# Point mutations in a nanobody designed against a periplasmic divalent cation tolerance protein

Target, a periplasmic divalent cation tolerance protein from Gammaproteobacteria: MAMSVSPSPDTLQLVLCTCPQSEARDLAQSLVSQRLAACVNILPSVSSVYRWDEQVVAEDEALLIIKTCADQREALFTQLAELHPYAVPEIISLPAGSVWPGYQAWVRDETRPLP

Starting nanobody (VHH): DVQLVESGGGLVQPGGSLRLSCAYSGSFFNKFTIDWYRQAPGKERELVAGILVRNSDIADSTNYADSVKGRFTISRDSAKNTVYLQMNSLKPEDTAVYYCNAGLRIGQTEYHYWGQGTQVTVSS

Predicted structure:
């Protein structure tokens, strides 16, 4: 029987989230200041193509690449969805494979609730 | 698909009360608005009351047109996916077709969905 593999609580998570370009900086700053993420990269221009109401829509957005630990994923998702302006925000978590140990340690330290 | 069904309209005497219901269904997700509008004969459709629903512990935000403040109350039963408009102290000038509207921001576009309306008539 194949066993489900769950990431450890310390596994670095890359969380991808698209948002309006005008809101990307504020979202990123909020997540970092709340210690839900250690770092957020902002790609300021992505083209998003999707279907809604039977129409194909294309829009320019920003992409957030959010670094956090697995044990913060649920709290991050909750707060990000709350802050996000969309009814259906794109929020996707990917576990990292190998991570340079110093970076992984730093991400863990920066995502501990209150010092 | 988003769908809205209004109910609760009718004929009532001045000073009376009615409760309108807006049952909403479909994908509403994280955030959306449910607003009540009304349109009297020969007049433009106007906002009466609105509620911003959040998928969180934060209380819903409500707003009201000045002409109905203190008389109308908007509320939501999340278990029934229904928004209510309690209308008290009704006046002849409240006579209109009342419409429920859902607003959803999908990407950078705000989509609006309308019910078919329910008639409220206030007359002696």
């Amino acid at each position: 029987m194949a066993m489900s593999v769950s990431p450890s609580p310390d596994t670095l998570q890359l969380v991808l989230c698209t948002c309006p370009q005008s809101e990307a900086r504020d979202l990123a700053q909020s997540l970092v200041s709340q210690r839900l993420a250690a770092c957020v990269n902002i790609l300021p221009s992505v083209s998003s193509v999707y279907r809604w109401d039977e129409q194909v829509v294309a829009e320019d957005e920003a992409l957030l690449i959010i670094k956090t630990c697995a044990d913060q994923r649920e709290a991050l998702f909750t707060q990000l969805a709350e802050l996000h302006p969309y009814a259906v925000p794109e929020i996707i978590s990917l576990p990292a494979g190998s991570v340079w140990p110093g970076y992984q340690a730093w991400v863990r330290d920066e995502t501990r609730p209150l010092p | 698909d988003v769908q809205l069904v209004e109910s609760g309209g009718g004929l009532v005497q001045p000073g009376g009360s009615l409760r309108l219901s807006c049952a909403y269904s479909g994908s509403f997700f994280n955030k959306f608005t449910i607003d009540w509008y009304r349109q009297a004969p020969g007049k433009e459709r106007e906002l009466v009351a609105g509620i911003l629903v959040r998928n969180s512990d934060i209380a819903d935000s409500t707003n009201y047109a000045d002409s109905v403040k203190g008389r109308f109350t908007i509320s939501r039963d999340s278990a029934k996916n229904t928004v209510y408009l309690q209308m008290n102290s009704l006046k002849p000038e409240d006579t209109a077709v009342y419409y429920c509207n859902a607003g959803l921001r999908i990407g950078q576009t705000e989509y609006h969905y309308w019910g078919q309306g329910t008639q409220v008539t206030v007359s002696s």

The site comprised strand residues of the target, including Tyr50, Trp52 and Glu59, a helical patch at Ala81 and Glu82, and the loop running on from His84. The binder's CDR1 lay against that helix and loop and reached Trp52, CDR2 met Glu82, and CDR3 spanned the loop and strands.

Every structure and effect reported here came from computation, not from measurement. Each mutant was compared with the reference, the best design up to that point. All mutations were in the binder, and both chains were numbered sequentially rather than by an antibody scheme.

## L104D

Leu104, in CDR3, packed against target Ala87. With aspartate there, the binder was predicted to bind more loosely, and the reference was retained. No reliable pose emerged. A carboxylate was probably a poor partner for the alanine methyl group, which could not repay the cost of stripping water from a charge.

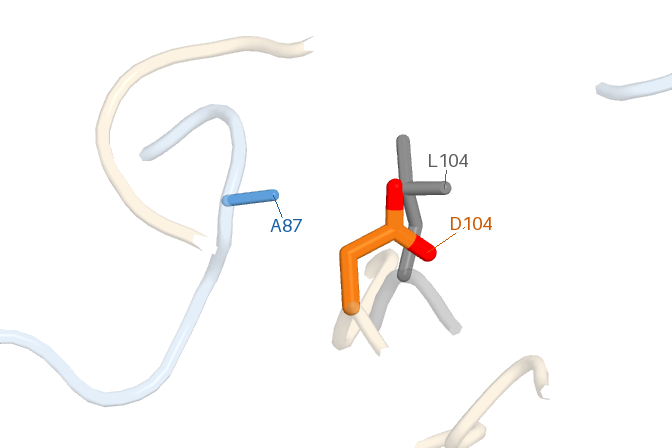
L104D beside target Ala87, with the old side chain in gray, the new one in orange and target residues in blue. Here and below, any dashes link polar atoms that lie close in one sampled model; the description keeps to bonds found in a majority of the models.

## I106L

Ile106, in CDR3, packed on target Trp52 and hydrogen-bonded through its backbone to target Tyr50. The computed verdict on I106L was neutral, so it was not adopted. Leucine preserved these contacts and also reached target Val88, suggesting that either aliphatic isomer fitted. Elsewhere, binder Gln108 left target Tyr86, while binder Asn30, Arg54 and Arg105 gained contacts with target Pro89, Glu82 and Pro85, respectively.

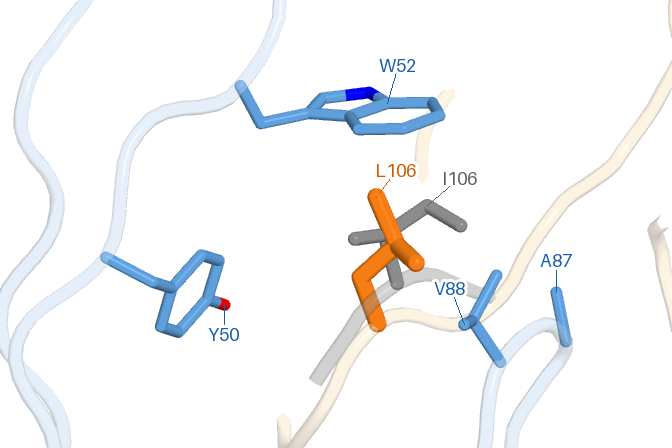
I106L with target Tyr50, Trp52, Ala87 and Val88.

## S56N

Ser56, in CDR2, formed a hydrogen bond with target Glu82. Given S56N, binding was expected to be essentially unaltered, and serine stayed. Asparagine only grazed target Thr78 and Glu82, and binder Phe29 lost its packing on target Trp52 and Ala87. The Asn30, Arg54 and Arg105 contacts seen with I106L reappeared. The serine hydrogen bond seemed dispensable, perhaps because the salt bridge from binder Arg54 engaged the same glutamate.

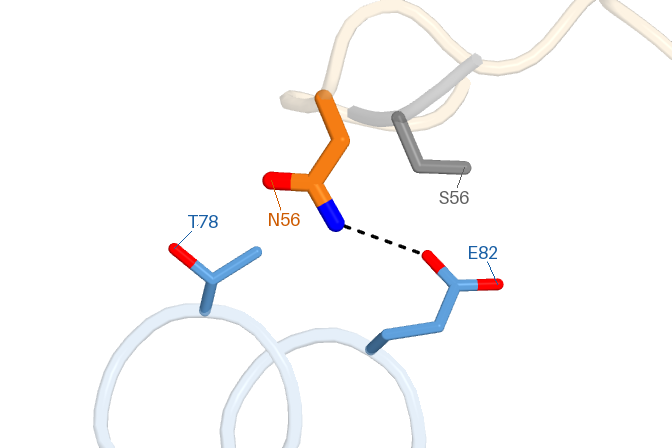
S56N with target Thr78 and Glu82.

## G107R

Gly107, in CDR3, made only glancing contact with target Tyr50, Glu59 and Tyr86. G107R raised predicted binding, and the mutant became the reference.

Arginine packed against target Tyr50, Glu61 and Tyr86, hydrogen-bonded to target Thr18 and formed salt bridges with target Glu61 and Glu90. Its long stem and charged tip appeared to complement aromatic and acidic groups that glycine had left unused. The Asn30, Arg54 and Arg105 contacts also appeared, but they had accompanied neutral mutants and were unlikely to explain the gain.

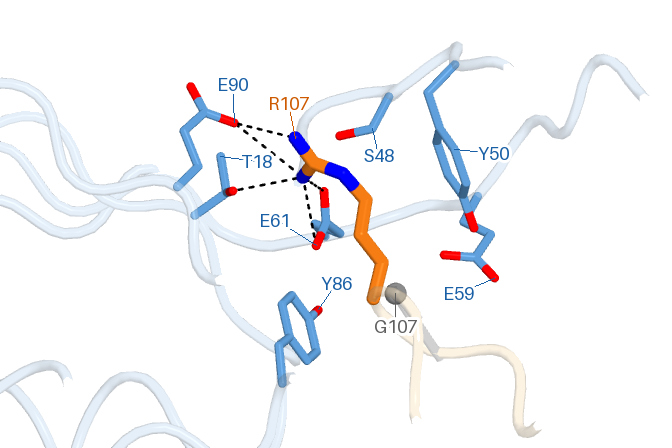
G107R with target Thr18, Tyr50, Glu61, Tyr86 and Glu90.

## I34M

Ile34, in CDR1, had no persistent contact with the target. With I34M, the binder appeared in the prediction to bind more tightly, and the reference now carried both G107R and I34M. Methionine made no persistent contact either, so the interface did not explain the gain. An effect on the internal packing that supports the loops was possible but not demonstrated.

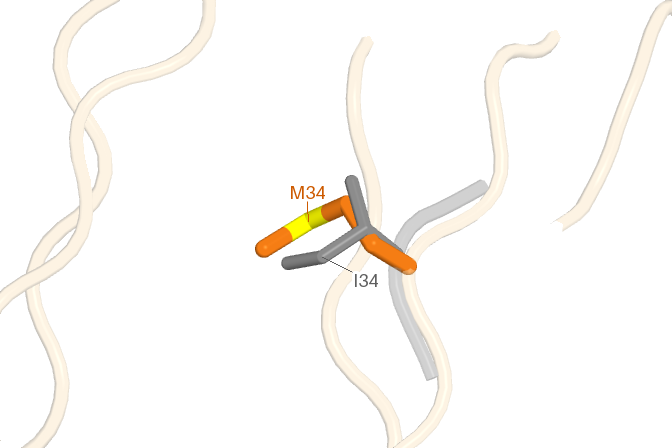
I34M, with no target residue near enough to be drawn.

## Y111L

Tyr111, in CDR3, packed against target Trp52. The leucine mutant's predicted binding was judged far worse than that of the reference, and it was discarded. It could not be placed on the target with confidence. Leucine preserved hydrophobicity, but presumably lacked the reach and flat face that tyrosine offered to the indole ring.

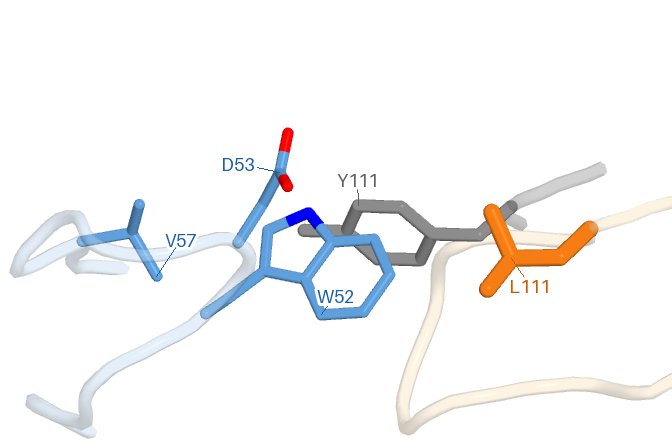
Y111L with target Trp52, Asp53 and Val57.

## N30W

Asn30, in CDR1, hydrogen-bonded to the backbone of target Ala81 and Tyr86, packed on target Ala81 and Pro89, and paired backbone to backbone with target Ala87. N30W was predicted to loosen binding and was not kept.

Tryptophan retained the Ala81 and Ala87 interactions but lost those with Tyr86 and Pro89, and binder Leu104 came away from target Ala87. The bulky indole apparently could not bridge helix and loop as the small amide had.

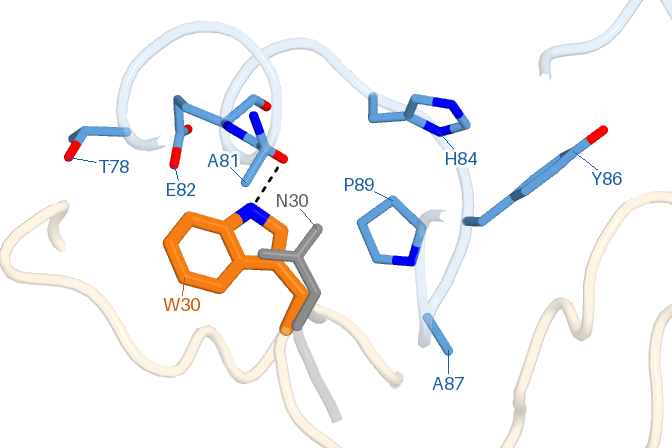
N30W with target Ala81, Tyr86, Ala87 and Pro89.

## I58V

Ile58, in CDR2, rested against target Glu82. For I58V the modelled verdict was neutral, and the reference stood. Valine packed on the same glutamate, so the additional carbon of isoleucine seemed to contribute little.

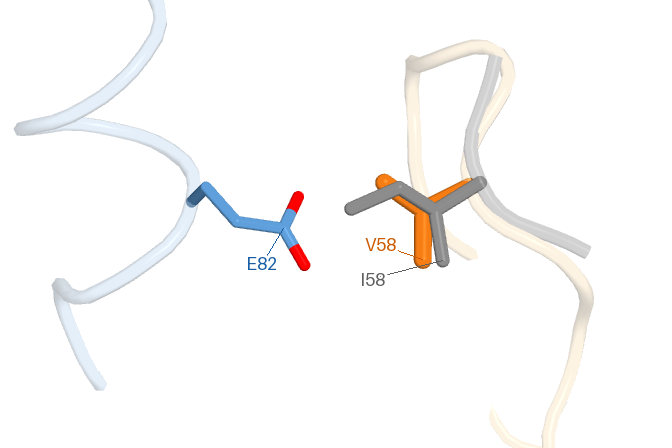
I58V with target Glu82.

## Y111I

Tyr111, the CDR3 residue lying on target Trp52, was replaced by isoleucine. Binding was expected to be greatly diminished, and tyrosine was retained. As with leucine, no dependable pose was obtained. The agreement between these aliphatic substitutions suggested a need for the aromatic ring, although a role for the hydroxyl group was not excluded.

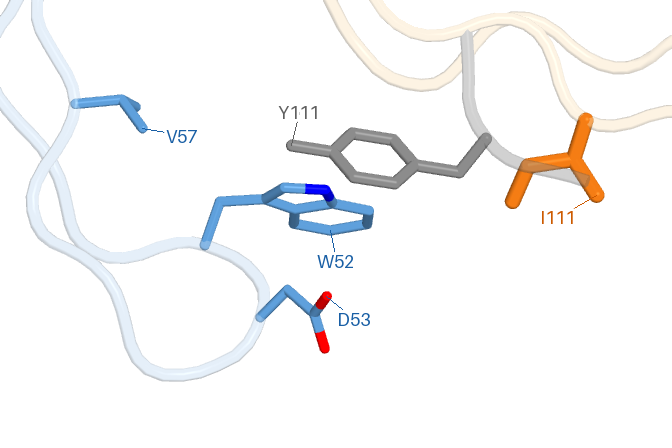
Y111I with target Trp52, Asp53 and Val57.

## L104R

Leu104, which packed on target Ala87, was changed to arginine. Predicted binding fell steeply, and the mutation was dropped. Arginine merely brushed target Trp52 and Ala87, while binder Asn30 lost its packing on target Ala81 and Pro89 and its hydrogen bond to the target Tyr86 backbone. Taken with L104D, this suggested that the position accommodated neither charge, and that a poor fit here could unsettle CDR1.

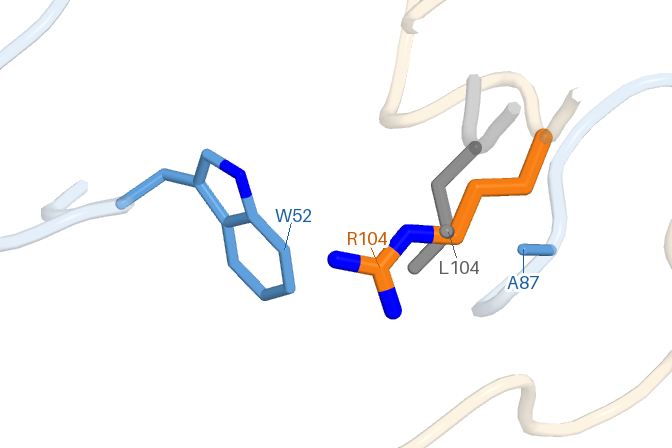
L104R with target Trp52 and Ala87.

## L104Y

The same leucine, in contact with target Ala87, was replaced by tyrosine. In the model this mutant appeared to bind far less tightly, and leucine was kept.

Tyrosine packed on target Trp52 as well as Ala87, but hydrogen bonds were lost between binder Ile106 and target Tyr50 and between binder Thr109 and target Glu59. The larger ring may have shifted CDR3 off the strands. Position 104 thus seemed to need a nonpolar side chain of moderate size, not merely an uncharged one.

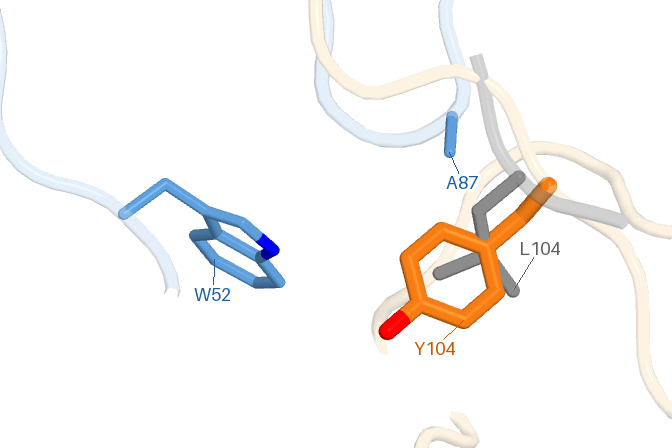
L104Y with target Trp52 and Ala87.

## R107S

Arg107 lay against target Tyr50, Glu61 and Tyr86, with a hydrogen bond to target Thr18 and salt bridges to target Glu61 and Glu90. Computed binding of R107S was judged worse, so arginine remained.

Serine still touched the tyrosines and hydrogen-bonded to target Glu59 and Glu61, but it formed no salt bridge and did not reach Thr18 or Glu90. Binder Ile106 gained packing on target Tyr50, whereas binder Phe29, Gln108 and Thr109 lost contacts. A short, neutral donor seemed an incomplete substitute for the long cation.

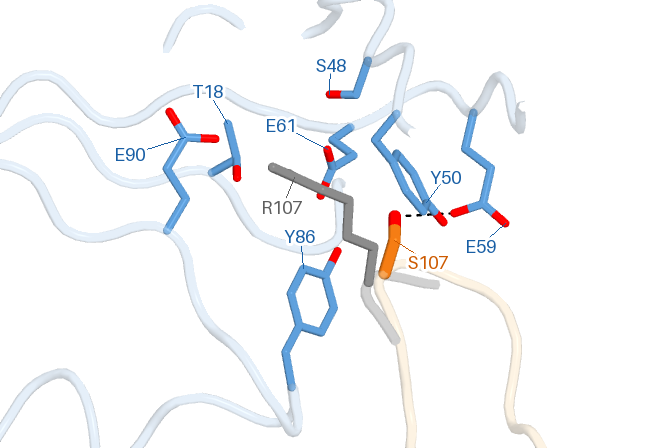
R107S with target Thr18, Tyr50, Glu59, Glu61, Tyr86 and Glu90.

## N30F

Asn30, whose side chain linked the backbone of target Ala81 and Tyr86, was changed to phenylalanine. The mutant was predicted to bind more loosely and was set aside. The ring packed on target Ala81 and Glu82, and main-chain pairing with target Ala87 survived, but the side-chain hydrogen bonds and the packing on target Pro89 were gone. Nonpolar contact apparently did not make up for them.

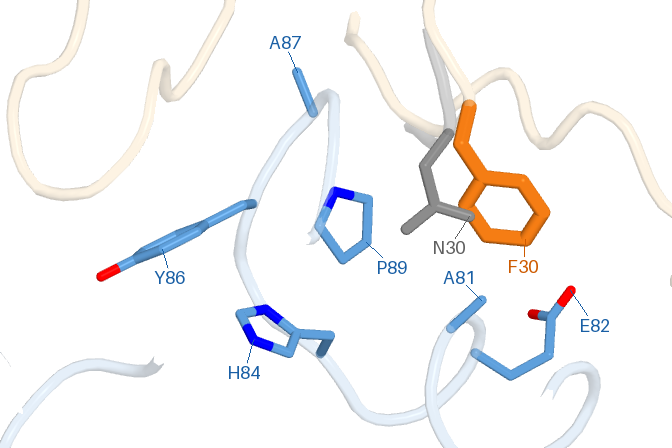
N30F with target Ala81, Glu82, Tyr86, Ala87 and Pro89.

## F28T

Phe28, in CDR1, did not consistently touch the target. The predicted effect of F28T was neutral, and the reference was unchanged. Threonine formed no lasting contact either. Tolerance of so large a change in size and polarity suggested that this side chain played little part in recognition.

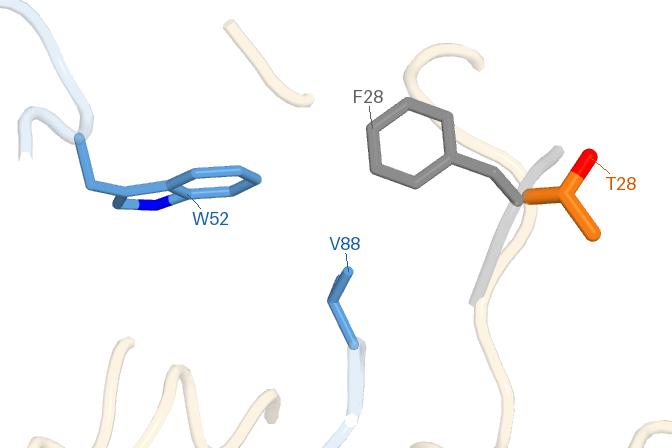
F28T with target Trp52 and Val88.

## Q108K

Gln108, in CDR3, packed on target Tyr86 and hydrogen-bonded to the backbone of target Asp60, while its own backbone bonded to target Glu59. With Q108K, expected binding was about the same, and glutamine was retained.

Lysine kept these interactions, added packing on target Pro20 and Glu61, and hydrogen-bonded to target Gln21. It formed no salt bridge, which may be why the extra charge and contacts brought no evident benefit.

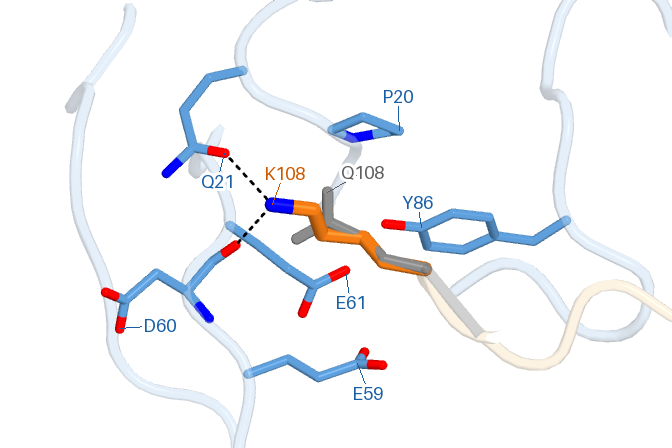
Q108K with target Pro20, Gln21, Glu59, Asp60, Glu61 and Tyr86.

## R107Q

Arg107, the partner of target Thr18, Tyr50, Glu61, Tyr86 and Glu90, was replaced by glutamine. Modelled binding went down relative to the reference, and the mutation was not carried forward. Glutamine packed on the tyrosines but lost the Thr18 hydrogen bond and the salt bridges. Since serine had also kept the tyrosine contacts, arginine's advantage most likely lay in its charged tip and the reach to place it.

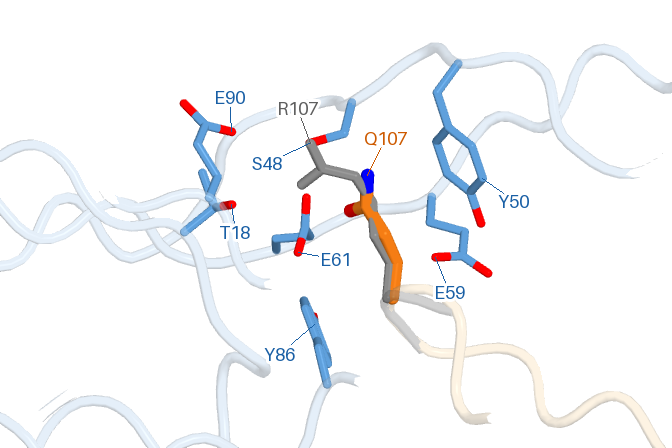
R107Q with target Thr18, Tyr50, Glu61, Tyr86 and Glu90.

## I106F

Ile106, with its side chain on target Trp52 and its backbone bonded to target Tyr50, was changed to phenylalanine. The binder appeared to bind less tightly in the prediction, so isoleucine stayed.

The ring packed against target Tyr50, Trp52 and Val88, but the backbone bond to Tyr50 disappeared, as did the hydrogen bonds from binder Thr109 to target Glu59. Leucine had preserved this bonding, so the added bulk probably held CDR3 away from the strands, much as inferred for L104Y.

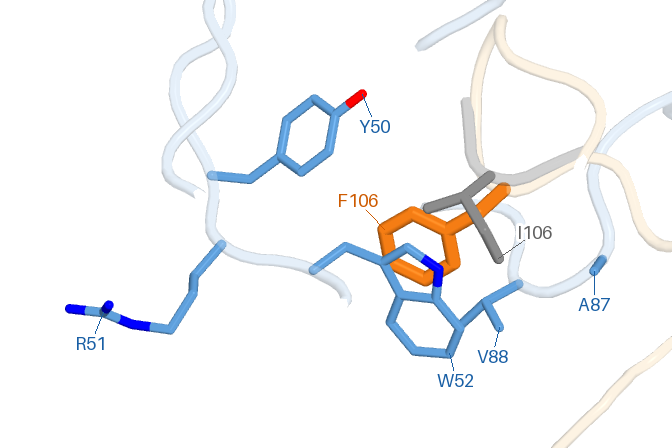
I106F with target Tyr50, Trp52 and Val88.

## N30L

Asn30, hydrogen-bonded to the backbone of target Ala81 and Tyr86, was replaced by the similarly sized leucine. Predicted binding was judged worse, and asparagine was kept. Leucine reproduced the packing on target Ala81 and Pro89 and the main-chain pairing with target Ala87, losing only the side-chain hydrogen bonds. This pointed to the amide itself, particularly its bond to Tyr86, which was also absent with tryptophan and phenylalanine.

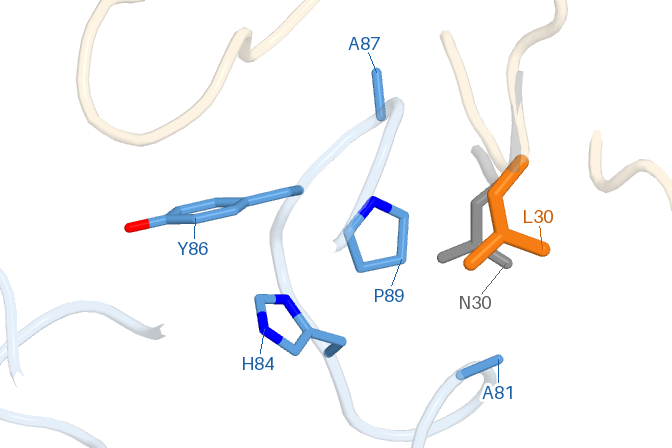
N30L with target Ala81, Tyr86, Ala87 and Pro89.

## F29Y

Phe29, in CDR1, packed against target Trp52 and Val88. F29Y was predicted to bind much more loosely and was rejected.

Tyrosine kept this packing and also touched target Ala87, but neighboring binder Asn30 lost its packing on target Ala81 and its bond to the target Tyr86 backbone. A like-charge approach between binder Asp1 and target Asp53 also vanished, without rescuing the mutant. The added hydroxyl may have fitted poorly against this nonpolar patch and displaced CDR1.

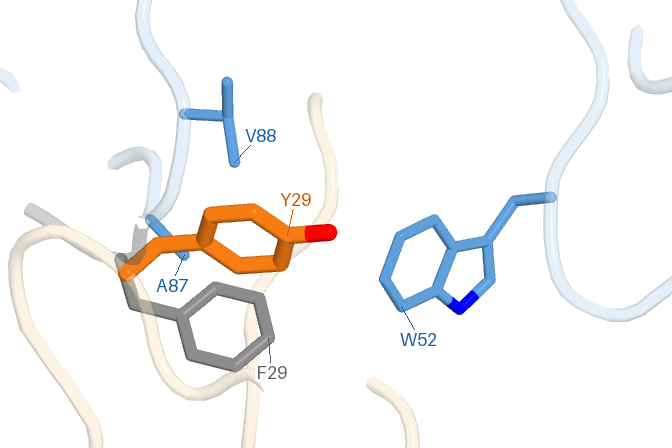
F29Y with target Trp52, Ala87 and Val88.

## The resulting design

The best design carried G107R and I34M: DVQLVESGGGLVQPGGSLRLSCAYSGSFFNKFTMDWYRQAPGKERELVAGILVRNSDIADSTNYADSVKGRFTISRDSAKNTVYLQMNSLKPEDTAVYYCNAGLRIRQTEYHYWGQGTQVTVSS

Its predicted binding was far better than that of the starting nanobody, although the modelled interface was only moderately confident.

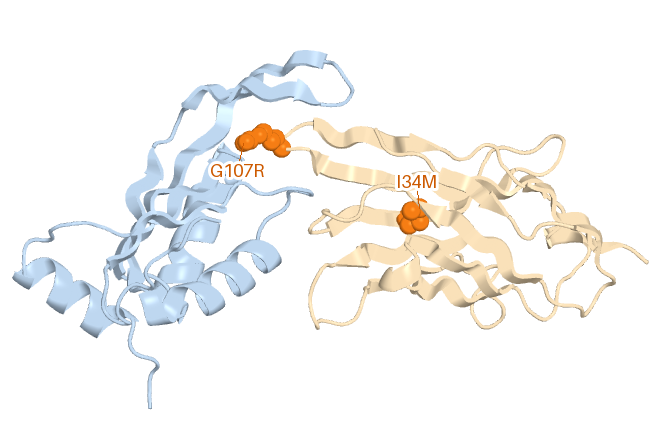
The whole final complex, with the target in pale blue, the binder in pale orange and the side chains that differ from the start as orange spheres.

## What the predictions favored at this site

The predictions favored a long, positively charged side chain at binder position 107, where arginine lay along target Tyr50 and Tyr86 and reached target Glu61 and Glu90. At position 30 they favored a small amide able to hydrogen-bond to the backbone of target Ala81 and Tyr86. Methionine was preferred to isoleucine at position 34, for reasons the contacts did not reveal.

The nonpolar surface formed by target Trp52, Ala87 and Val88 called for closely matched shapes on the binder: phenylalanine at 29, leucine at 104, isoleucine or leucine at 106, and tyrosine at 111. Binder positions 28, 56, 58 and 108 tolerated the single substitution tried at each.

The changes to avoid in the binder were charge at 104, aromatic bulk at 104 or 106, an added hydroxyl at 29, hydrophobic replacements at 30, aliphatic replacements at 111 and shorter neutral residues at 107. Extra packing was not favored when it cost the hydrogen bonds holding CDR1 to the target's helix and loop, or CDR3 to target Tyr50 and Glu59.